Minibinder variants against 2-amino-4-hydroxy-6-hydroxymethyldihydropteridine pyrophosphokinase

The target is 2-amino-4-hydroxy-6-hydroxymethyldihydropteridine pyrophosphokinase from Terriglobales.

Target sequence: MTSAETHTAYIGLGSNLRSPAGTPAETIEAAIRELERIGKVTARSSLYETAPVGLTEQPSFINAVVSFRTSDQPDNFLEKLLAIERSFGRDRKTSTPKGPRTLDLDLLLVDELVVNTPSLSLPHPALADRRFVLAPLAEICPELQHPVLNKSMRDLLAALPNDGANSIDRVRILPPHP

Starting binder sequence: MEEKLTEEEEKELIKLLHETRVIVNAKEFKRVFLEERKGLKTPEERKKKMREILEEYEKNPDLYKR

Co-folded model of the target and the binder:
Amino acid sequence: MTSAETHTAYIGLGSNLRSPAGTPAETIEAAIRELERIGKVTARSSLYETAPVGLTEQPSFINAVVSFRTSDQPDNFLEKLLAIERSFGRDRKTSTPKGPRTLDLDLLLVDELVVNTPSLSLPHPALADRRFVLAPLAEICPELQHPVLNKSMRDLLAALPNDGANSIDRVRILPPHP
Amino acid sequence: MEEKLTEEEEKELIKLLHETRVIVNAKEFKRVFLEERKGLKTPEERKKKMREILEEYEKNPDLYKR
């Protein structure tokens, strides 16, 4: 068998409901272990606590980002991410938009690819607009370039306005537990 | 050392990528465009070339694997 090409993917993780694995933080940790079964986690961010946006009362999210190496093509890899979400009790057919979730796994970037198909958009269309994505991503890969905008993750984070959903006060890095 | 797209070219590329069902490697696309842009003098010639290159990716969805 010829060596398959490997890709670097960047995955956003989020949770604000308990799952079979426990609290949202425990759910994120368990999801990372499941990712390690299907490829290699090459870096992981701290956990971040993100206040919910709008008038709807729901628990705060725990967010993180990992970098990940895989030999899967993007569509196949997306299918695997969706399967992991389902194993933590996520039912996308009954989920409300922007409501509470046991686990979100978002494919943010794969190498320098730009994908615009019915099933997949890469870079993730909201990547450059979300502090809860950019803060952890810039923590682990500050020099990583957005393949279309030609700006680093550090620069994209710095360009976010400090208001509304992107207020600095709404996204707080959590220290590791001793 | 590497040439870059102008701001106008970046805006046009973003527009075209939203209009086109493609899979492209952005680094490879930029490399090809920057080379083929040599000798094109007007913004309109450059926009036309950009569209022509993206149309090749649209016609050949597996092209991005190179």

Every structure and binding outcome here is a computed prediction, and none comes from an assay.

Candidate 1 is I14E, R21P, E28N and E55K, and the predicted effect is about neutral for binding. Binder I14 rests against target V148, and glutamate keeps that contact, presumably through its nonpolar stem. Binder R21 lies against target P118, whereas proline only grazes target N116. Binder positions 28 and 55 have no lasting target contact before or after. The starting sequence remains the working design.

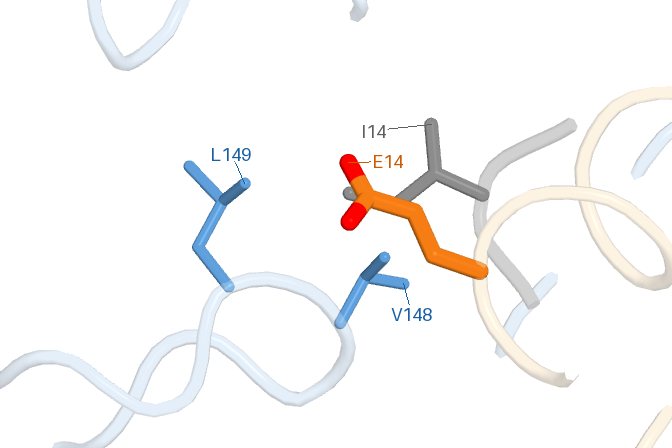
I14E near target V148 and L149, with the old side chain gray, the new one orange and target residues blue. Here and below, any dashes link polar atoms that lie close in one sampled model; the text follows the consensus of the predictions, so the two can differ.

Given V22N in candidate 2, the model expects diminished binding. Binder V22 sits in the strand and shares a backbone hydrogen bond with target N116. With asparagine, the binder cannot be placed reliably. Asparagine has the same backbone groups but suits a strand less well than valine, which may loosen the pairing.

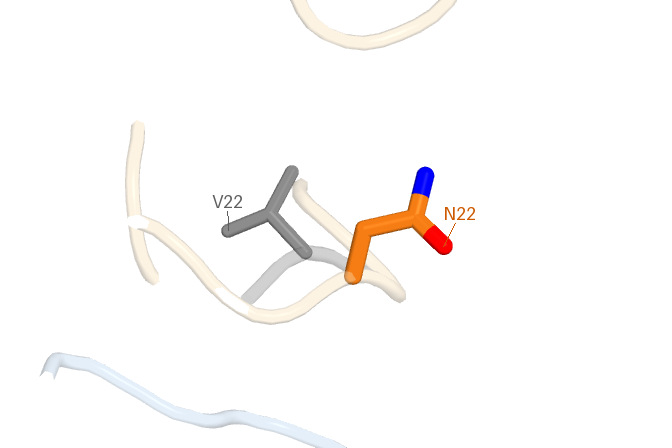
V22N on the binder, with no target residue near enough to be drawn.

Following V22R and A26W in candidate 3, predicted binding is greatly reduced. Binder A26, in the second helix, makes a backbone hydrogen bond with target E112 and fits against target P147. The variant has no dependable bound arrangement. Tryptophan may be too large for a site that holds a methyl group, though the change to the strand at V22 could also contribute.

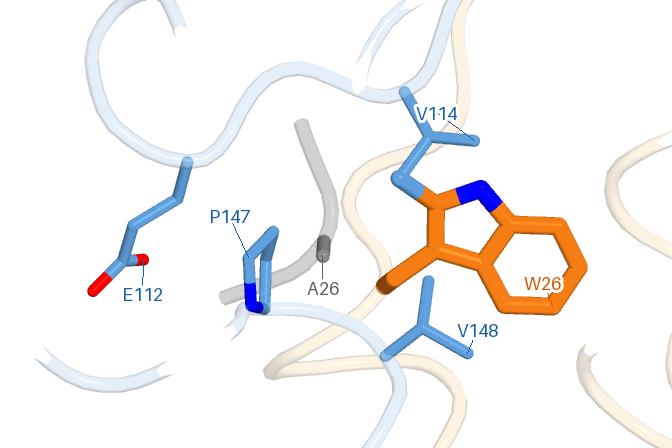
A26W with target E112, V114, P147 and V148.

According to the model, E10D and L17K in candidate 4 likely diminish binding sharply. In the binder's first helix, L17 lies against target V114 and hydrogen-bonds to target N116 through its backbone, while E10 just reaches target N150. The new contacts are uncertain. Putting a charge against valine is a plausible cost, but the two substitutions are not tested separately.

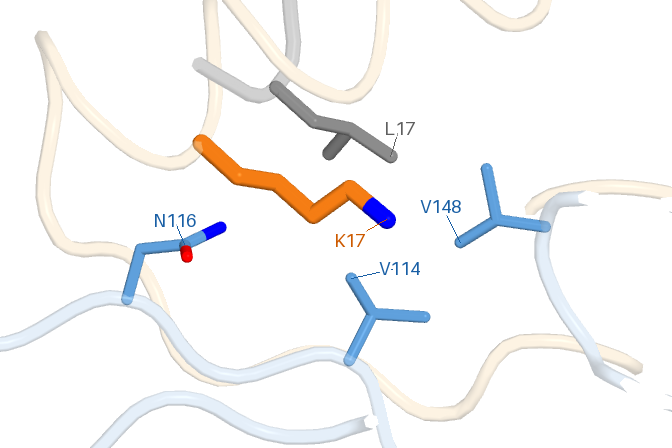
L17K with target V114, N116 and V148.

Candidate 5 is A26H, and the predicted effect is strongly unfavorable for binding. The close fit of alanine to target E112 and P147 gives way to a poorly defined complex. This time the loss belongs to binder position 26 alone. A ring probably cannot fit where the two backbones approach closely enough to hydrogen-bond.

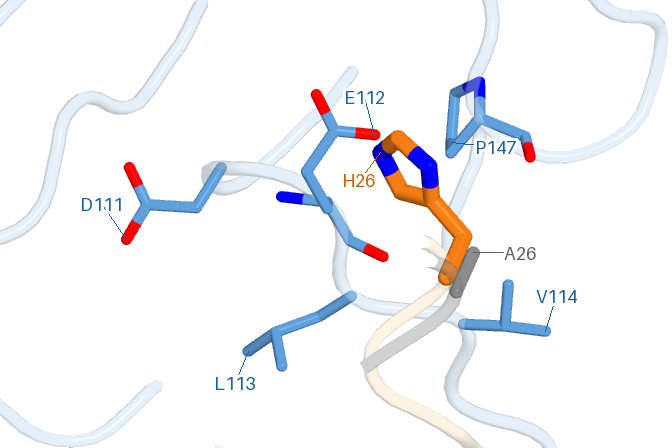
A26H overlaid on the working design's pose, with target D111, E112, L113, V114 and P147.

Given L17V, H18F, R21K and A26L in candidate 6, the model expects weaker binding. The original residues engage target V114, N116, P118, E112 and P147, and no trustworthy contacts emerge for their replacements. Leucine may crowd binder position 26, and valine at 17 may fall short of target V114, but neither can be singled out.

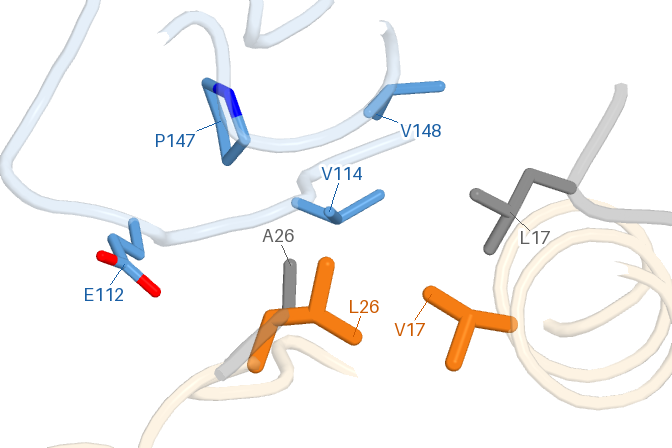
A26L and L17V with target E112, V114, P147 and V148.

Following I14W, L17I, T20N and K27Y in candidate 7, computed binding is reduced. Binder I14, L17 and K27 originally meet target V148, V114 and E112, respectively, and the backbone of binder T20 bonds to target N116. The variant's placement is unclear. Positions 14 and 17 stay hydrophobic, so any cost there would more likely come from size or branching.

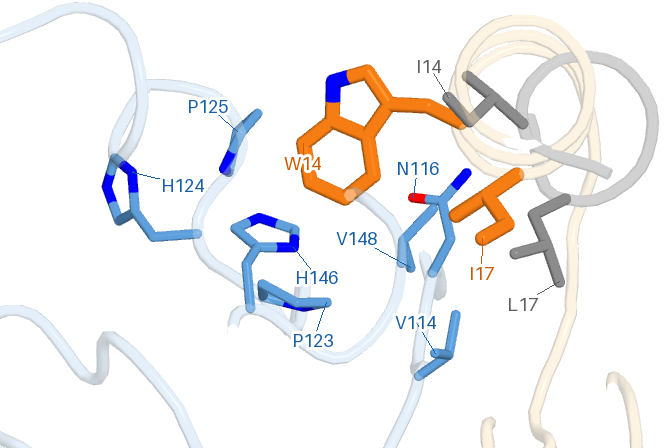
L17I and I14W with nearby target residues, including V114, N116, H146 and V148.

From what the model says, E10H, L17I, K27M and K30I in candidate 8 likely diminish binding by a wide margin. Binder K30, in the second helix, donates a hydrogen bond to the backbone of target P147, which an isoleucine side chain cannot do. K27M also removes a positive charge beside target E112. Either could matter, as could reshaping binder L17, but the complex is too uncertain to tell.

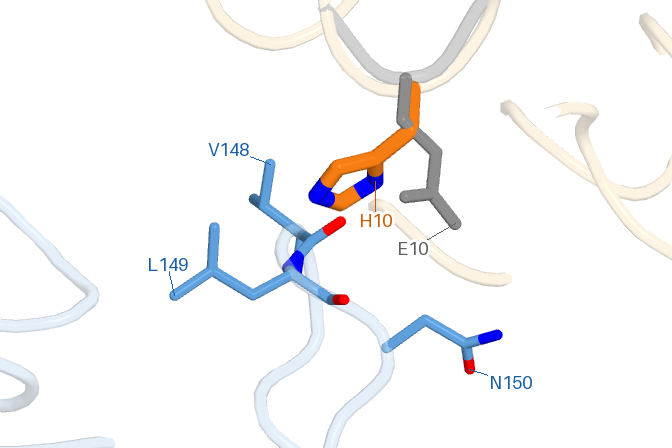
E10H overlaid on the working design's pose, with target V148, L149 and N150.

Candidate 9 is H18T and R21T, and the predicted effect is favorable for binding. Binder H18, late in the first helix, has a backbone hydrogen bond to target N116, and R21 in the following loop leans on target P118. Both threonines only brush target N116, with T21 also skimming target T117, and binder V22 loses its backbone bond to target N116. These thinner contacts do not explain the gain. Both substitutions enter the working design.

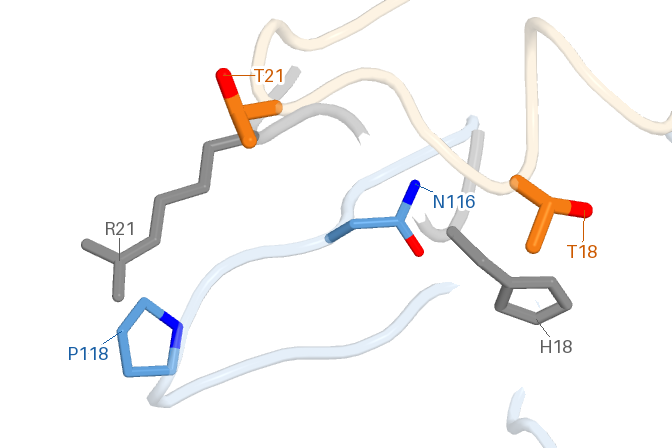
R21T and H18T with target N116 and P118.

Given I23L in candidate 10, the model expects improved binding. In the binder strand, isoleucine contacts target V115, while leucine reaches both L113 and V115 on the target strand. Binder T18 gains a backbone hydrogen bond to target N116, and binder T20 now pairs with that residue's backbone and rests on target V114. Moving the side-chain branch outward may let the strand and loop settle differently. I23L is carried forward.

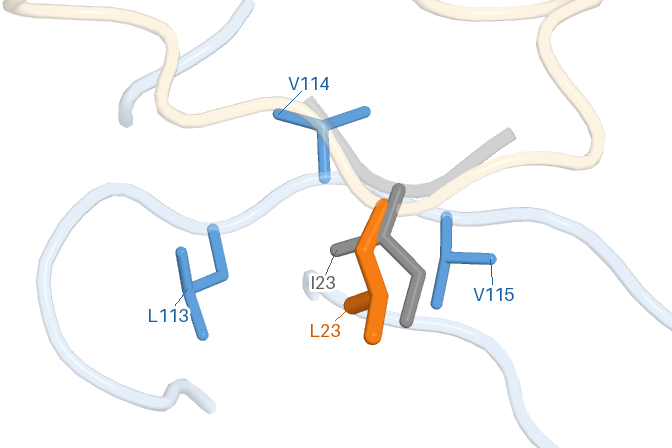
I23L with target L113, V114 and V115.

Following E7K, T21L, L23F and V32L in candidate 11, predicted binding drops steeply. Binder E7 and V32 have no persistent target contact and T21 has only faint ones, whereas L23 sits on target L113 and V115. No reliable complex results. An oversized ring at binder position 23 is a reasonable suspect, although the other changes may contribute.

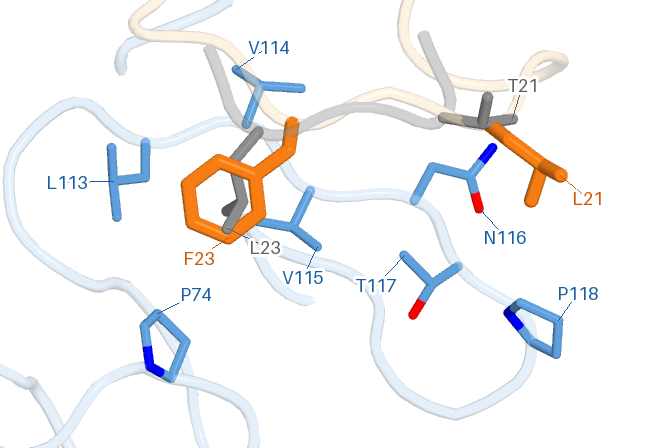
L23F and T21L with target P74 and L113 through P118.

According to the model, E10I and V24L in candidate 12 likely diminish binding. In the working design, binder E10 hydrogen-bonds to target N150, and isoleucine trades this for nonpolar contact with target L149. Leucine at 24 keeps the strand's backbone bond to target V114 and adds side-chain contact. Binder T21 gains contact with target T117, and binder V22 pairs with target N116 again. However, binder T18 and T20 lose hydrogen bonds to target N116, and T20 leaves target V114, which may outweigh the gains.

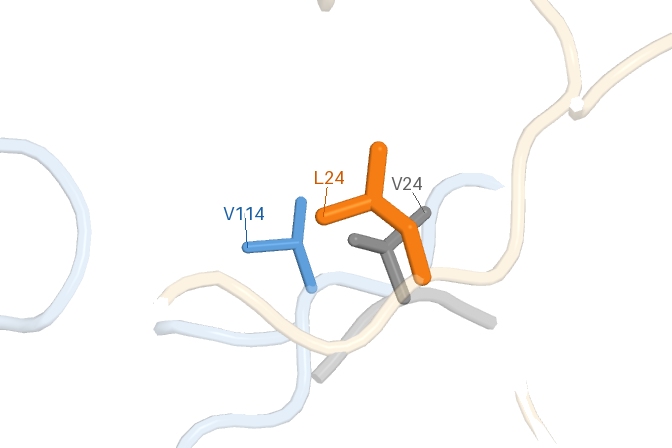
V24L with target V114.

Candidate 13 is E10Q, and the predicted effect is strongly unfavorable for binding. Glutamate bonds to target N150, while the glutamine variant has no well-defined position on the target. Glutamine lacks the charge but is similar in size and can still hydrogen-bond, so the contacts do not account for so large a loss.

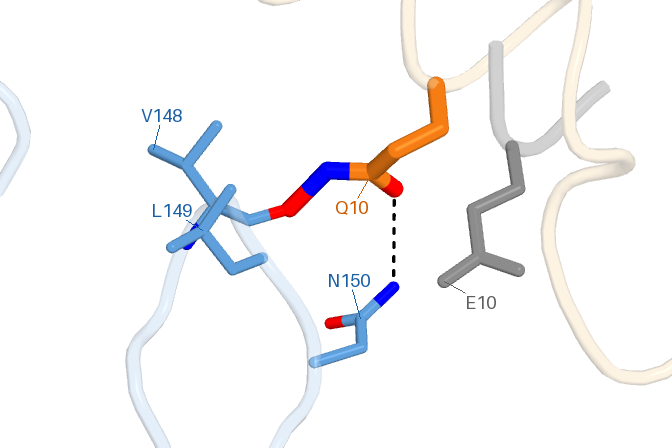
E10Q with target V148, L149 and N150.

Given E19K, V22K, L23T and E56N in candidate 14, the model expects much weaker binding. Threonine at binder position 23 keeps contact with target V115 but not target L113, which binder Y64 also loses. Binder T20 gives up target V114 and its backbone pairing with target N116. Binder positions 19 and 22 have only marginal contacts to lose, and 56 has no steady one. Poorer nonpolar coverage of the target strand is a likely contributor.

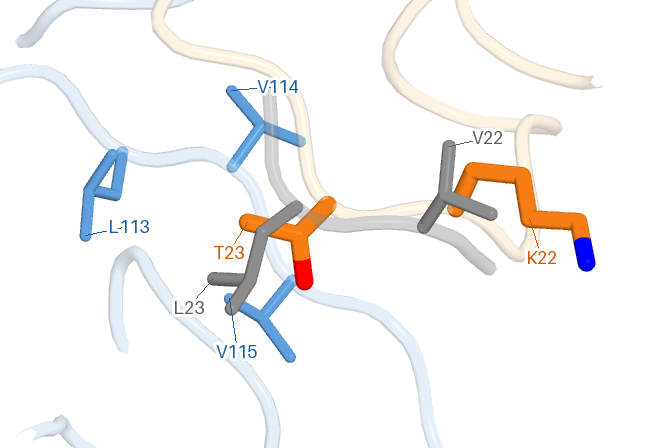
L23T and V22K with target L113, V114 and V115.

Following N25D and K30E in candidate 15, computed binding is greatly reduced. Binder N25 lightly touches target E112 and L113, and binder K30 bonds to target N150 and the backbone of target P147. The new interface is unresolved. Glutamate cannot donate a hydrogen bond to a backbone carbonyl as lysine can, and aspartate may repel target E112, so either substitution could be responsible.

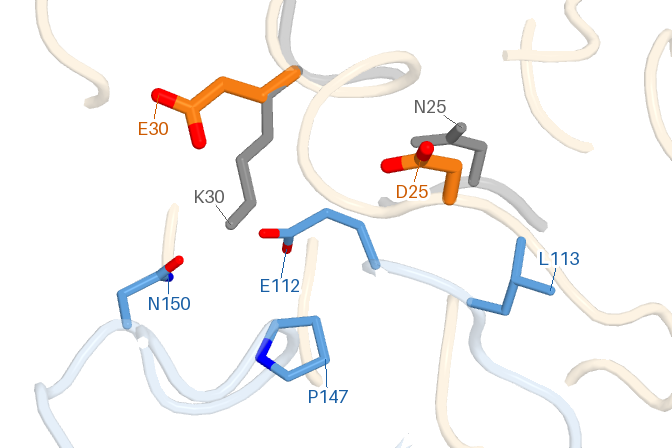
N25D and K30E overlaid on the working design's pose, with target E112, L113, P147 and N150.

From what the model says, E10I, T20M, T21P and V24I in candidate 16 likely diminish binding severely. Binder I10 lies against target L149 and N150 in place of the hydrogen bond, and binder I24 adds packing with target V114. Methionine at 20 keeps one bond to target N116, but loses target V114 and yields the backbone pairing to binder V22. Binder T18 loses its bond to target N116, and binder L23 slips off target L113. Proline, which scarcely meets the target, may constrain the loop unfavorably, though it is tolerated among the changes in candidate 1.

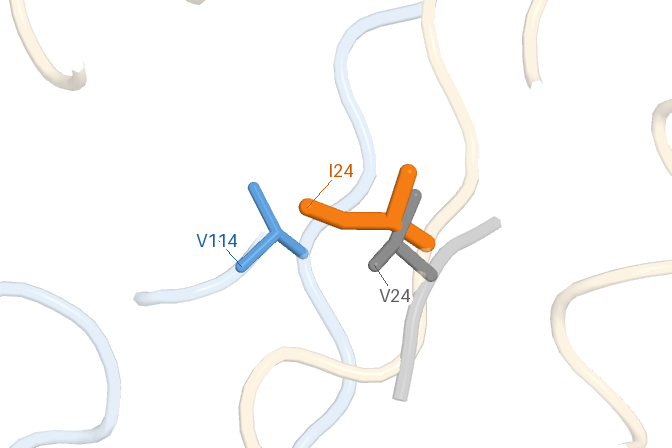
V24I with target V114.

Candidate 17 is E10I, T20M, L23I and V24L, and the predicted effect is favorable for binding. Binder I10 again exchanges the bond to target N150 for packing with target L149, and binder L24 adds packing with target V114. The restored binder I23 covers target V115 and T117 instead of L113 and V115. Binder M20 retains only a backbone hydrogen bond to target N116, whose backbone now pairs with binder V22, while binder T18 loses its bond there. Binder L13 replaces L17 against target V148, and binder T21 settles on target T117.

Only T20M and L23I separate this variant from candidate 12, so one or both appear to make the combination work, though the contacts do not show clearly how. All four substitutions enter the working design.

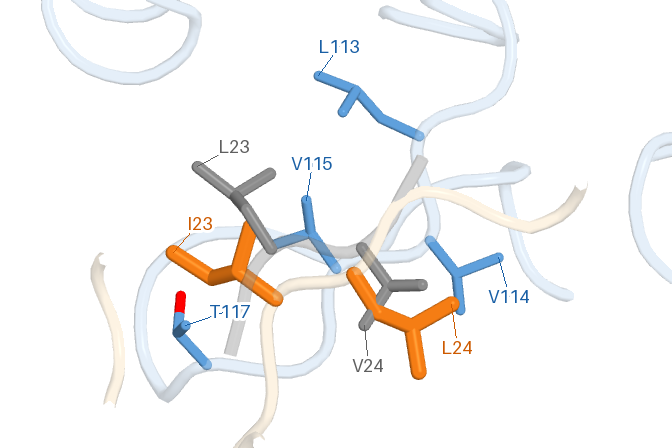
L23I and V24L with target L113, V114, V115 and T117.

Given L5E, I10L, L17E and K30E in candidate 18, the model expects greatly diminished binding. Binder L5 is peripheral, but I10 and L17 cover target L149 and V114, and binder K30 bonds to target P147 and N150. The variant cannot be positioned with confidence. A charge against target V114 and the loss of the lysine donor are plausible causes, consistent with candidates 4 and 15.

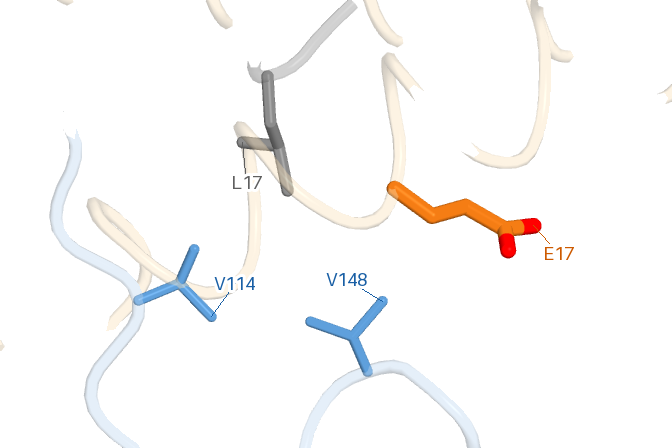
L17E overlaid on the working design's pose, with target V114 and V148.

The best design overall is candidate 17, which is predicted to bind far better than the start and has a confidently modelled interface. It carries E10I, H18T, T20M, R21T and V24L, with position 23 back at isoleucine.

Final binder sequence: MEEKLTEEEIKELIKLLTEMTVILNAKEFKRVFLEERKGLKTPEERKKKMREILEEYEKNPDLYKR

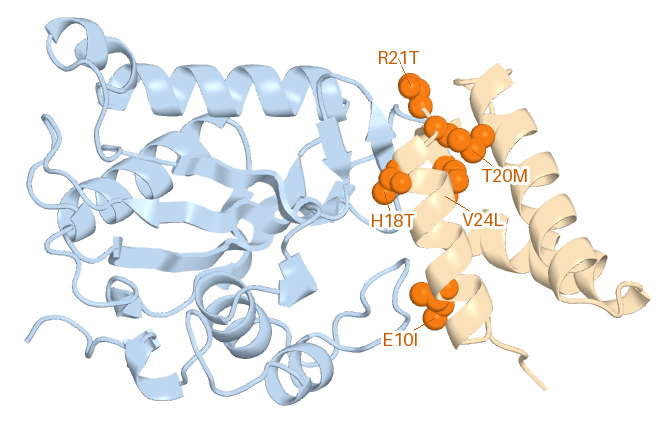
The whole final complex, with the target pale blue, the binder pale orange and side chains that differ from the start as orange spheres.

The predictions favor a binder that pairs its backbone along the target strand, with binder V22, L24 and A26 bonding to target N116, V114 and E112, respectively. The backbones of binder L17 and M20 add bonds to target N116. Around this pairing they favor aliphatic side chains: binder L17 and L24 on target V114, isoleucine or leucine at 23 on target V115, and binder I10, L13 and I14 over target V148 and L149. The choices at binder positions 10, 20, 23 and 24 appear to depend on one another and are best judged together.

They also favor a strand-forming valine at binder position 22, a small alanine at 26, threonines at 18 and 21 as a pair, and lysine at 30 to donate hydrogen bonds to target P147 and N150. Binder K27 and Y64 complete the interface against target E112 and L113. The clearest things to avoid, each tested alone, are histidine at 26, glutamine at 10 and asparagine at 22. Combined substitutions also argue, less directly, against other bulky residues at 26, a charge at 17, phenylalanine or threonine at 23, and replacing the lysine at 30.